Interviewer: A serine where a loop meets a helix marks the site on our target, an anti-sigma factor antagonist. The binder is a nanobody, numbered sequentially rather than by an antibody scheme.

Target: MDIKVHVRESDDDAYVVELGGEIDVYTSPKVKDAITELIDQGHYNLVINLEKVRYIDSTGLGVLIGGLKRVREHGGTVNLVCTNPQIKKIFDITGLVKIFGIYDDETGAQKAFA

Starting binder: QVQLVETGGGLVQPGGSLKLSCAASGSIDSFLSMGWYRQAPGKQRELVATMYIFGFTFSEDSVKGRFTISRDNAKNTVYLQMNSLKPEDTAVYYCNAVRGSRSVKQYWGQGTQVTVSS

Backbone model:
Amino acid sequence: MDIKVHVRESDDDAYVVELGGEIDVYTSPKVKDAITELIDQGHYNLVINLEKVRYIDSTGLGVLIGGLKRVREHGGTVNLVCTNPQIKKIFDITGLVKIFGIYDDETGAQKAFA
Amino acid sequence: QVQLVETGGGLVQPGGSLKLSCAASGSIDSFLSMGWYRQAPGKQRELVATMYIFGFTFSEDSVKGRFTISRDNAKNTVYLQMNSLKPEDTAVYYCNAVRGSRSVKQYWGQGTQVTVSS
């Protein structure tokens, strides 16, 4: 299955990775590559917008955690935008709400970089 | 199909130490996270500490500096070293593991009692 990945800069040198579809073992390499490219270009404040993500498995969660580790090594962070209750529940039951900032919209996620 | 077995609970005086162990029936390399929750009488189960893939850890504020989570992949075991124990740490401690490729699935141990009292 394919995933839609759209990368854009926001107003304050933060970058947004918009994702749509399912994040699993087959699609997560594309997500990882987008995040890695931003980090390699020196962008360490990332918003991963999961609003159009219908499904994420442990492989996809691993990609997000790996990205968080790499940006934190440079003093940045990864914030998530997520409105889908099923996806939010995954972050809650895995305890990932404790290490990711999770927001209802991009404005909230971007302001958290301050 | 994954079984988690906790050991190391017991009775200890305030200021004492315990080390909890959680052994998994299979390789823990495949788990997204493995860690510890606790539940005191009359309270909801709360996350105490967990270890995620790539070396990320989390510890609840009330135990930071006192509890340390670690793992031994060869033994398929995660540990919780608990130092400077307080009566407030009295609870049943549960091992938790999260696994899945197509569905995220939780596994729980049966729990081990930790009692901190004079």
């Amino acid at each position: 299955m394919d995933i839609k990945v759209h990368v854009r800069e926001s107003d304050d040198d933060a970058y947004v990775v918009e994702l749509g579809g399912e994040i699993d073992v087959y699609t997560s390499p594309k997500v990882k590559d987008a995040i890695t490219e931003l980090i390699d270009q020196g962008h360490y404040n990332l918003v991963i917008n999961l609003e159009k993500v219908r499904y994420i498995d442990s492989t996809g969660l691993g990609v997000l955690i790996g990205g968080l580790k790499r940006v934190r090594e440079h003093g940045g962070t990864v914030n998530l935008v997520c409105t889908n209750p099923q996806i939010k529940k995954i972050f809650d039951i895995t305890g990932l709400v404790k290490i990711f900032g999770i927001y209802d919209d991009e404005t909230g996620a971007q302001k958290a970089f301050a | 199909q994954v079984q988690l077995v906790e050991t190391g609970g017991g009775l200890v005086q305030p200021g004492g130490s315990l080390k909890l162990s959680c052994a998994a029936s299979g390789s823990i390399d495949s788990f997204l996270s493995m860690g510890w929750y606790r539940q005191a009488p009359g309270k909801q189960r709360e996350l105490v500490a967990t270890m995620y893939i790539f070396g990320f850890t989390f510890s609840e504020d009330s135990v930071k500096g006192r509890f340390t989570i670690s793992r031994d992949n060869a033994k398929n075991t995660v540990y919780l070293q608990m130092n400077s124990l307080k009566p407030e740490d009295t609870a049943v401690y549960y091992c938790n593991a999260v696994r899945g490729s197509r569905s995220v699935k939780q596994y729980w141990g049966q729990g081990t009692q930790v009692t901190v009292s004079s």

What do the comparisons rest on?

Designer: Structures and outcomes alike are computed, not measured, and reflect how a model rates each variant's interface. Each trial alters the incumbent, the best binder so far, and is compared with it.

Interviewer: Is glycine 100 to leucine, in CDR3, beneficial, detrimental or neutral?

Designer: Predicted beneficial, so it enters the incumbent. Glycine offers only a backbone hydrogen bond to target Ser58. Leucine keeps that bond and rests against target Asp57, Ser58 and Leu61, probably covering surface that glycine leaves bare.

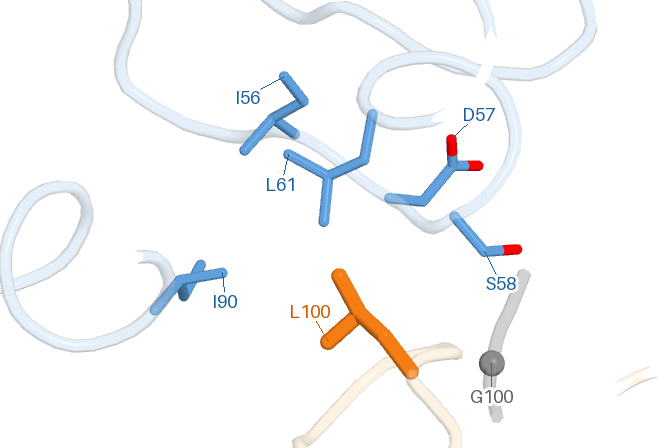
Glycine 100 to leucine, with the old residue gray, the new orange, and target residues including Asp57, Ser58 and Leu61 blue. Throughout, dashed lines are the polar contacts of just the one model drawn; a bond that most other predictions lack is treated as absent in the text.

Interviewer: With phenylalanine 58 to tyrosine, in CDR2, is the complex more or less stable?

Designer: About equally stable in the model, so the incumbent stays. Both rings lie against target Lys98, and tyrosine also reaches target Ile99, without evident benefit.

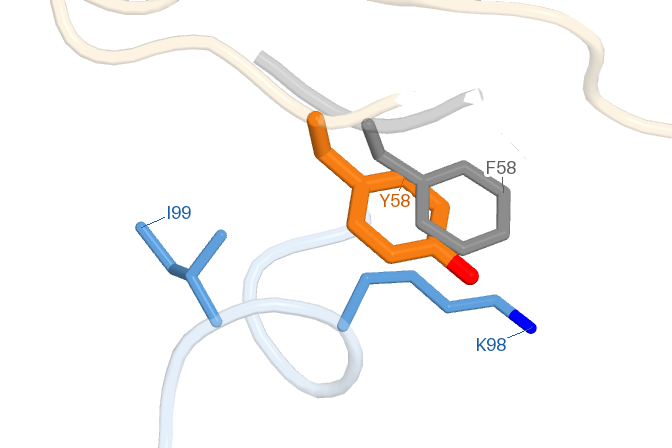
Phenylalanine 58 to tyrosine, beside target Lys98 and Ile99.

Interviewer: How does a variant with phenylalanine 58 to glutamate, leucine 100 to asparagine and serine 101 to arginine fare?

Designer: Far worse, by prediction. The model cannot place this binder reliably, so there are no new contacts to interpret. Making two hydrophobic contact residues polar may contribute.

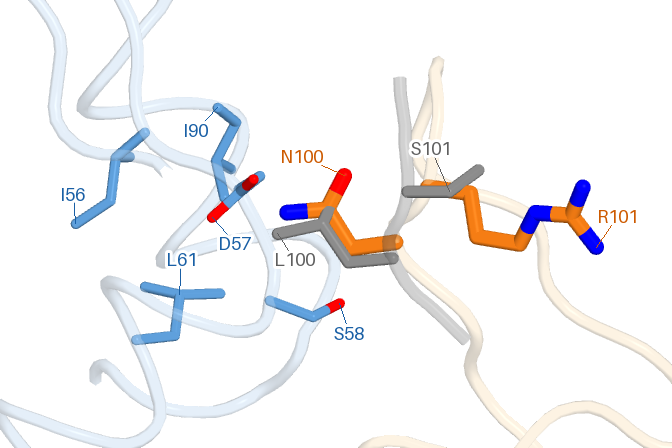
Leucine 100 to asparagine and serine 101 to arginine, with target Asp57, Ser58 and Leu61.

Interviewer: What label fits phenylalanine 54 to glycine, valine 98 to isoleucine and valine 104 to leucine together?

Designer: Beneficial, as computed, and all three carry forward. Binder position 54 gives up packing against target Gly62, Ile65 and Gly66. In CDR3, Ile98 reaches target Ile93 as well as Thr94, while Leu104 keeps target Ile93 and trades Thr94 for Ile90. Larger aliphatic side chains may suit this hydrophobic patch, but no substitution can be credited individually.

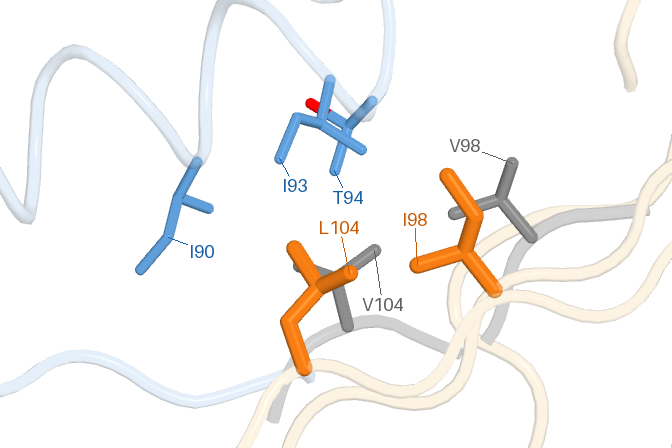
Valine 104 to leucine and valine 98 to isoleucine, with target Ile90, Ile93 and Thr94.

Interviewer: Do aspartate 29 to serine, threonine 57 to isoleucine and phenylalanine 58 to tyrosine change the complex's stability?

Designer: Predicted stability is about the same, and none is kept. Binder positions 29 and 57 make no consistent contact before or after, and either ring at 58 meets target Lys98 and Ile99.

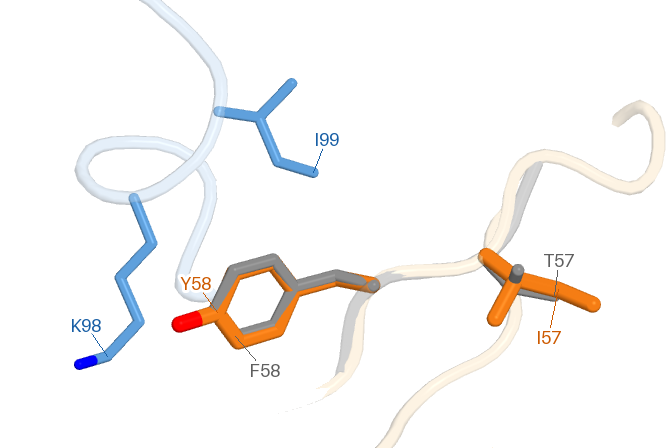
Phenylalanine 58 to tyrosine and threonine 57 to isoleucine, with target Lys98 and Ile99.

Interviewer: How do tyrosine 52 to phenylalanine, leucine 100 to proline and serine 101 to arginine compare with the incumbent?

Designer: They fare far worse in the prediction, with no dependable binding arrangement. The incumbent's Tyr52 hydrogen-bonds to the backbone of target Thr94 and Gly95, and its Leu100 backbone bonds to target Ser58. Phenylalanine lacks the hydroxyl and proline the amide hydrogen, so both anchors could suffer.

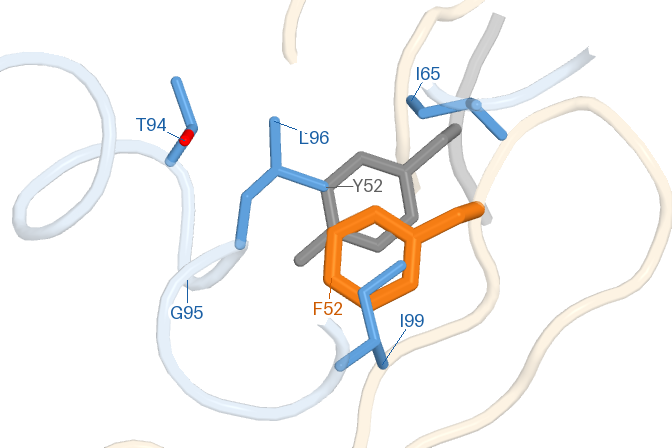
Tyrosine 52 to phenylalanine, with target Ile65, Thr94, Gly95 and Leu96.

Interviewer: How would you label phenylalanine 56 to lysine, isoleucine 98 to valine and arginine 102 to lysine?

Designer: Strongly detrimental in the model. Binder Phe56 nestles among target Ile65, Leu68, Lys69 and Ile99, whereas lysine keeps only Ile65 and brings a like charge near target Arg72. Binder Val98 merely grazes target Thr94, and binder Lys102 lacks arginine's salt bridge to target Glu22. Any of these could contribute.

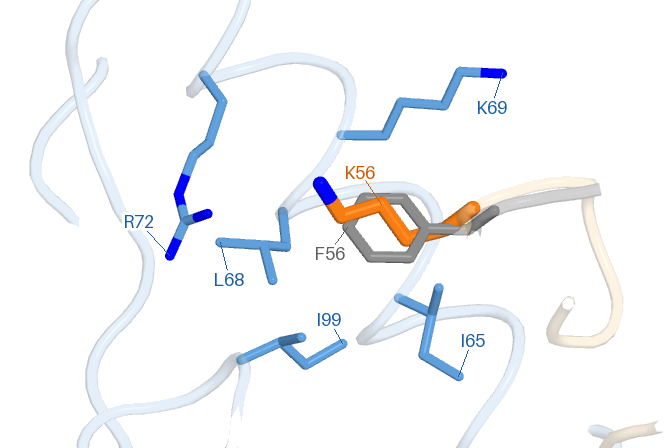
Phenylalanine 56 to lysine, with target Ile65, Leu68, Lys69 and Arg72.

Interviewer: Would glycine 54 to glutamate make the complex more or less stable?

Designer: Less stable, by prediction. Glycine brushes target Lys69, while glutamate finds no lasting partner. The contacts do not explain the decline.

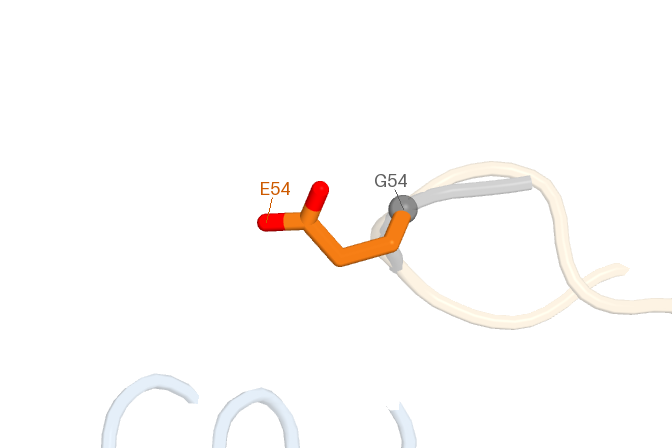
Glycine 54 to glutamate, with no target residue close enough to draw.

Interviewer: How does arginine 102 to leucine fare?

Designer: Far worse, as modelled. Leucine keeps the backbone hydrogen bond to target Tyr55 and touches target Asp57, but loses arginine's packing against Tyr55 and its salt bridge to target Glu22. Other contacts shift too, suggesting that the long, charged side chain helps position CDR3.

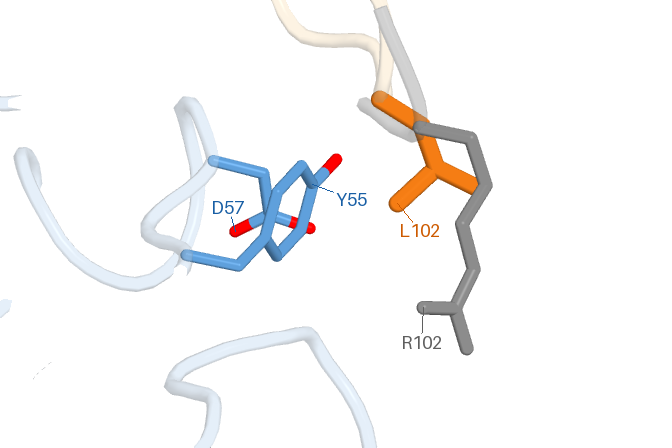
Arginine 102 to leucine near target Tyr55 and Asp57, with the old binder overlaid on the new pose.

Interviewer: Are serine 33 to leucine, threonine 57 to isoleucine and phenylalanine 58 to tyrosine beneficial, detrimental or neutral?

Designer: Predicted beneficial, and this becomes the incumbent. In CDR1, Leu33 reaches target Thr94, where serine has no regular contact. Binder Ile57 stays off the target, and Tyr58 keeps phenylalanine's partners. Those two also appear in the neutral trial with aspartate 29 to serine, which points toward Leu33 without strictly isolating it.

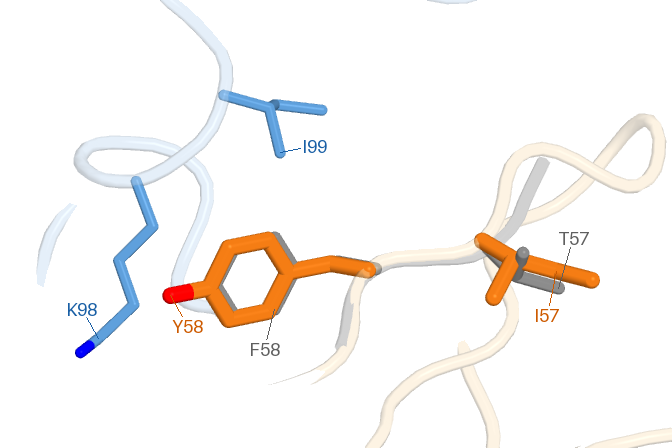
Phenylalanine 58 to tyrosine and threonine 57 to isoleucine, shown with target Lys98 and Ile99.

Interviewer: What happens to stability with arginine 99 to asparagine, leucine 100 to tyrosine and arginine 102 to lysine?

Designer: The complex is expected to be less stable. Binder position 99 skims target Ser58 either way. Binder Tyr100 lies against target Ser58 and Thr59, without leucine's backbone bonds or hydrophobic partners. Lysine again misses target Glu22, so positive charge alone may not suffice.

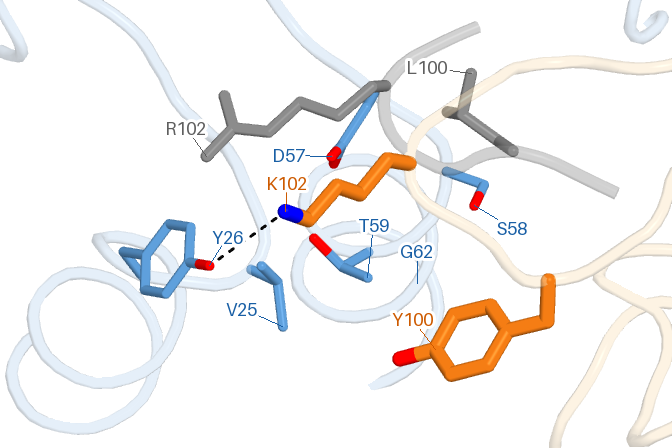
Leucine 100 to tyrosine and arginine 102 to lysine near target Asp57, Ser58 and Thr59, with the old binder overlaid on the new pose.

Interviewer: How do leucine 100 to phenylalanine, serine 101 to threonine and leucine 104 to phenylalanine fare?

Designer: Worse, the model predicts. Binder Phe100 preserves the bonds to target Ser58 but loses target Leu61, while the other two keep their partners. A flat ring may fit position 100 less well than branched leucine, though the trial does not separate the three.

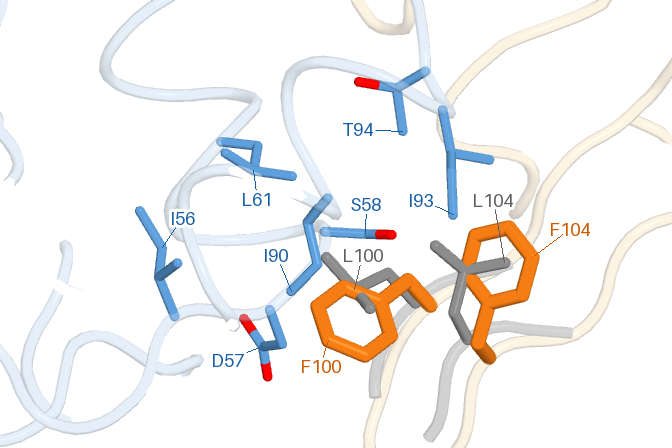
Leucines 100 and 104 to phenylalanine, with target Ser58, Leu61, Ile90 and Ile93.

Interviewer: Which label goes to serine 30 to glycine, tyrosine 52 to arginine and isoleucine 98 to proline?

Designer: Strongly detrimental, as computed, and the binder's placement becomes uncertain. The incumbent's Ser30 is peripheral, but its Tyr52 covers target Ile65 and Leu96, and its Ile98 covers target Ile93 and Thr94. A charge and a backbone constraint plausibly disrupt that packing.

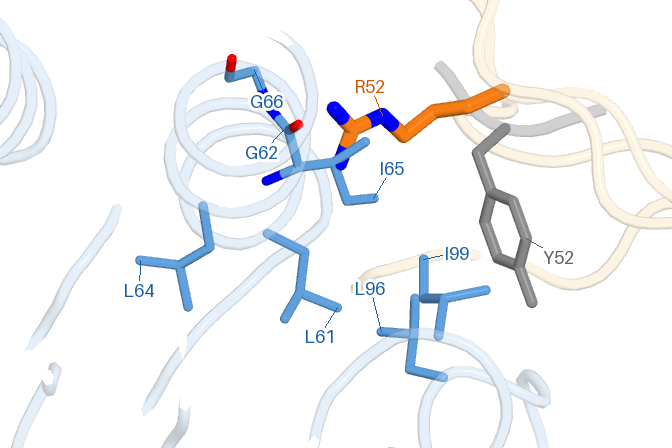
Tyrosine 52 to arginine, overlaid on the earlier design's pose, with target Leu61, Ile65, Leu96 and Ile99.

Interviewer: Is the complex more or less stable with glycine 55 to aspartate?

Designer: Less stable in the prediction. Glycine's faint contact with target Lys69 disappears, and binder Leu32 and Ile98 both lose target Thr94. Aspartate may alter the CDR2 turn and shift how the binder sits.

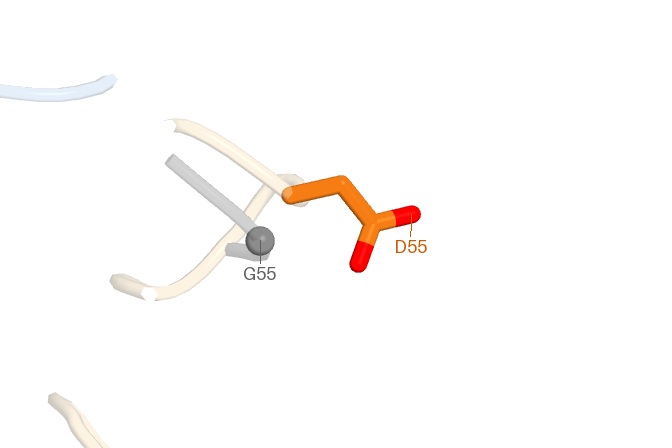
Glycine 55 to aspartate, with no target residue near enough to show.

Interviewer: How does the combination of glycine 54 to asparagine, isoleucine 98 to methionine and leucine 100 to histidine fare?

Designer: Far worse, by prediction. Binder Asn54 gains a backbone hydrogen bond to target Lys69, but binder Met98 loses target Ile93, and histidine exchanges all of leucine's contacts for target Thr59. The salt bridge to target Glu22 also goes, suggesting that CDR3 is displaced.

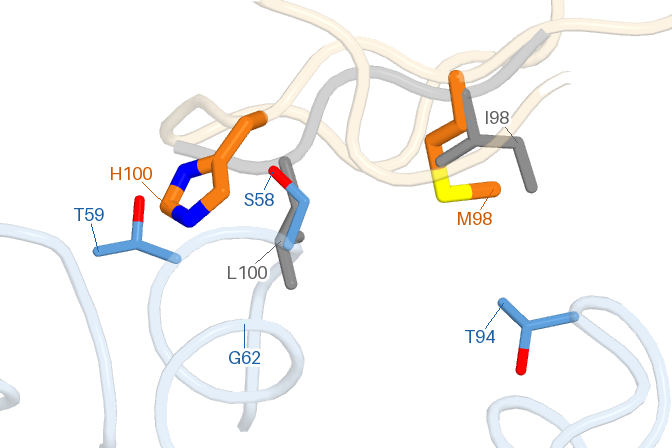
Leucine 100 to histidine and isoleucine 98 to methionine near target Ser58, Thr59 and Thr94, with the old binder overlaid on the new pose.

Interviewer: On this incumbent, what label does glycine 54 to glutamate get?

Designer: Predicted detrimental again. A glancing contact with target Lys69 becomes a backbone hydrogen bond, but no salt bridge forms. Binder Leu32 and Ile98 lose target Thr94, so losses elsewhere may outweigh the local gain.

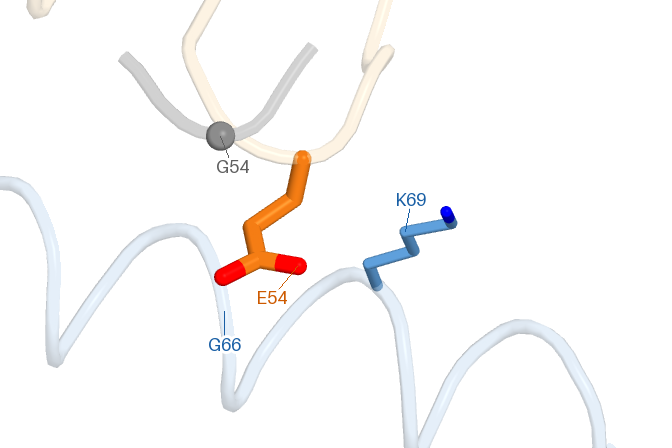
Glycine 54 to glutamate, with target Gly66 and Lys69.

Interviewer: Would aspartate 29 to alanine, phenylalanine 31 to leucine and serine 101 to aspartate raise or lower the complex's stability?

Designer: Lower it greatly, in the model. Neither CDR1 position holds the target before or after, although binder Leu32 next door loses its packing. Binder Asp101 loses serine's backbone bond to target Tyr55. Repulsion from target Asp57 is possible, as is a reshaped CDR1.

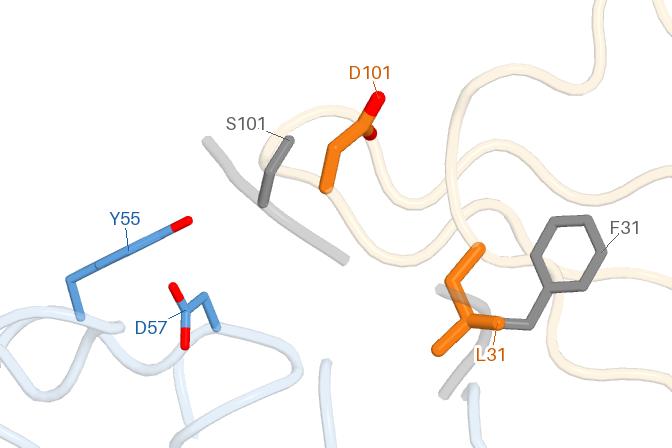
Serine 101 to aspartate and phenylalanine 31 to leucine, with target Tyr55 and Asp57.

Interviewer: How do isoleucine 53 to valine, glycine 54 to asparagine and tyrosine 58 to leucine fare?

Designer: Worse, as predicted. Binder position 53 remains marginal, and Leu58 keeps tyrosine's partners. Binder Asn54 gains target Ile65 and a bond to the target's Gly62 backbone, while binder Tyr52 loses its bond to target Gly95. These mixed changes leave the cause unclear.

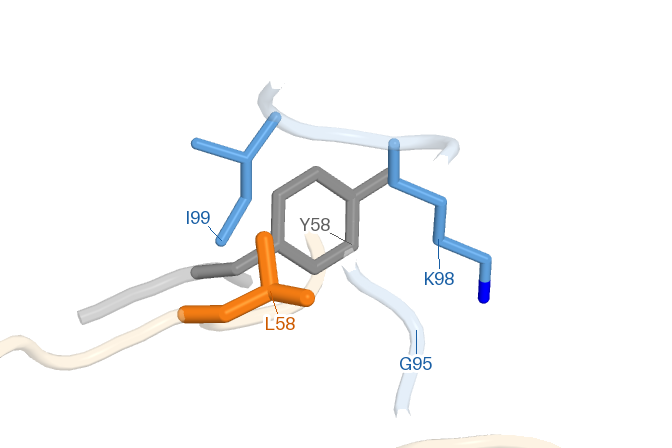
Tyrosine 58 to leucine, with target Gly95, Lys98 and Ile99.

Interviewer: Which design is best overall?

Designer: The incumbent carrying Leu33, Gly54, Ile57, Tyr58, Ile98, Leu100 and Leu104. Its interface is confidently modelled and predicted to be far better than the starting one.

Its sequence: QVQLVETGGGLVQPGGSLKLSCAASGSIDSFLLMGWYRQAPGKQRELVATMYIGGFIYSEDSVKGRFTISRDNAKNTVYLQMNSLKPEDTAVYYCNAIRLSRSLKQYWGQGTQVTVSS

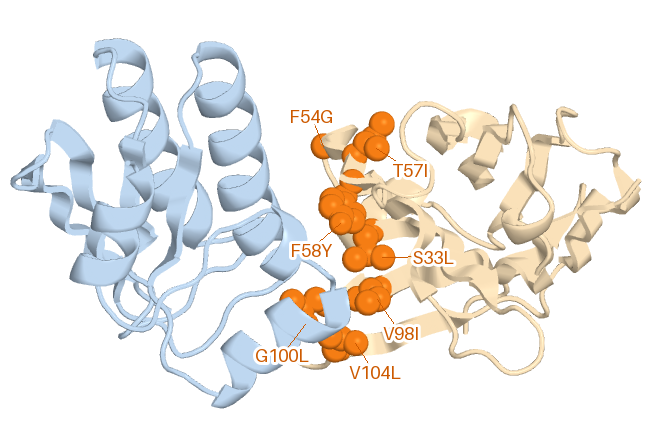
The whole final complex, with the target pale blue, the binder pale orange, and side chains that differ from the start as orange spheres.

Interviewer: What does this target want from a binder?

Designer: Around target Ser58, the predictions favor leucine at binder position 100, bonding to that serine through its backbone while covering target Leu61 and Ile90. Beside it they favor Ser101 and especially Arg102, which engages target Glu22 and Tyr55.

Across target Ile93 and Thr94, the favored design spreads aliphatic side chains from binder positions 32, 33, 98 and 104. Its aromatic Tyr52 and Phe56 cover the patch around target Ile65, with the tyrosine also bonding to target backbone. Either phenylalanine or tyrosine serves at binder position 58 against target Lys98, which also pairs with the binder's framework Glu60.

The predictions disfavor acidic replacements for binder glycines 54 and 55, and leucine in place of Arg102. On the weaker evidence of combined substitutions, they also disfavor polar, aromatic or proline residues at binder position 100, charges at 52, 56 or 101, and lysine at 102.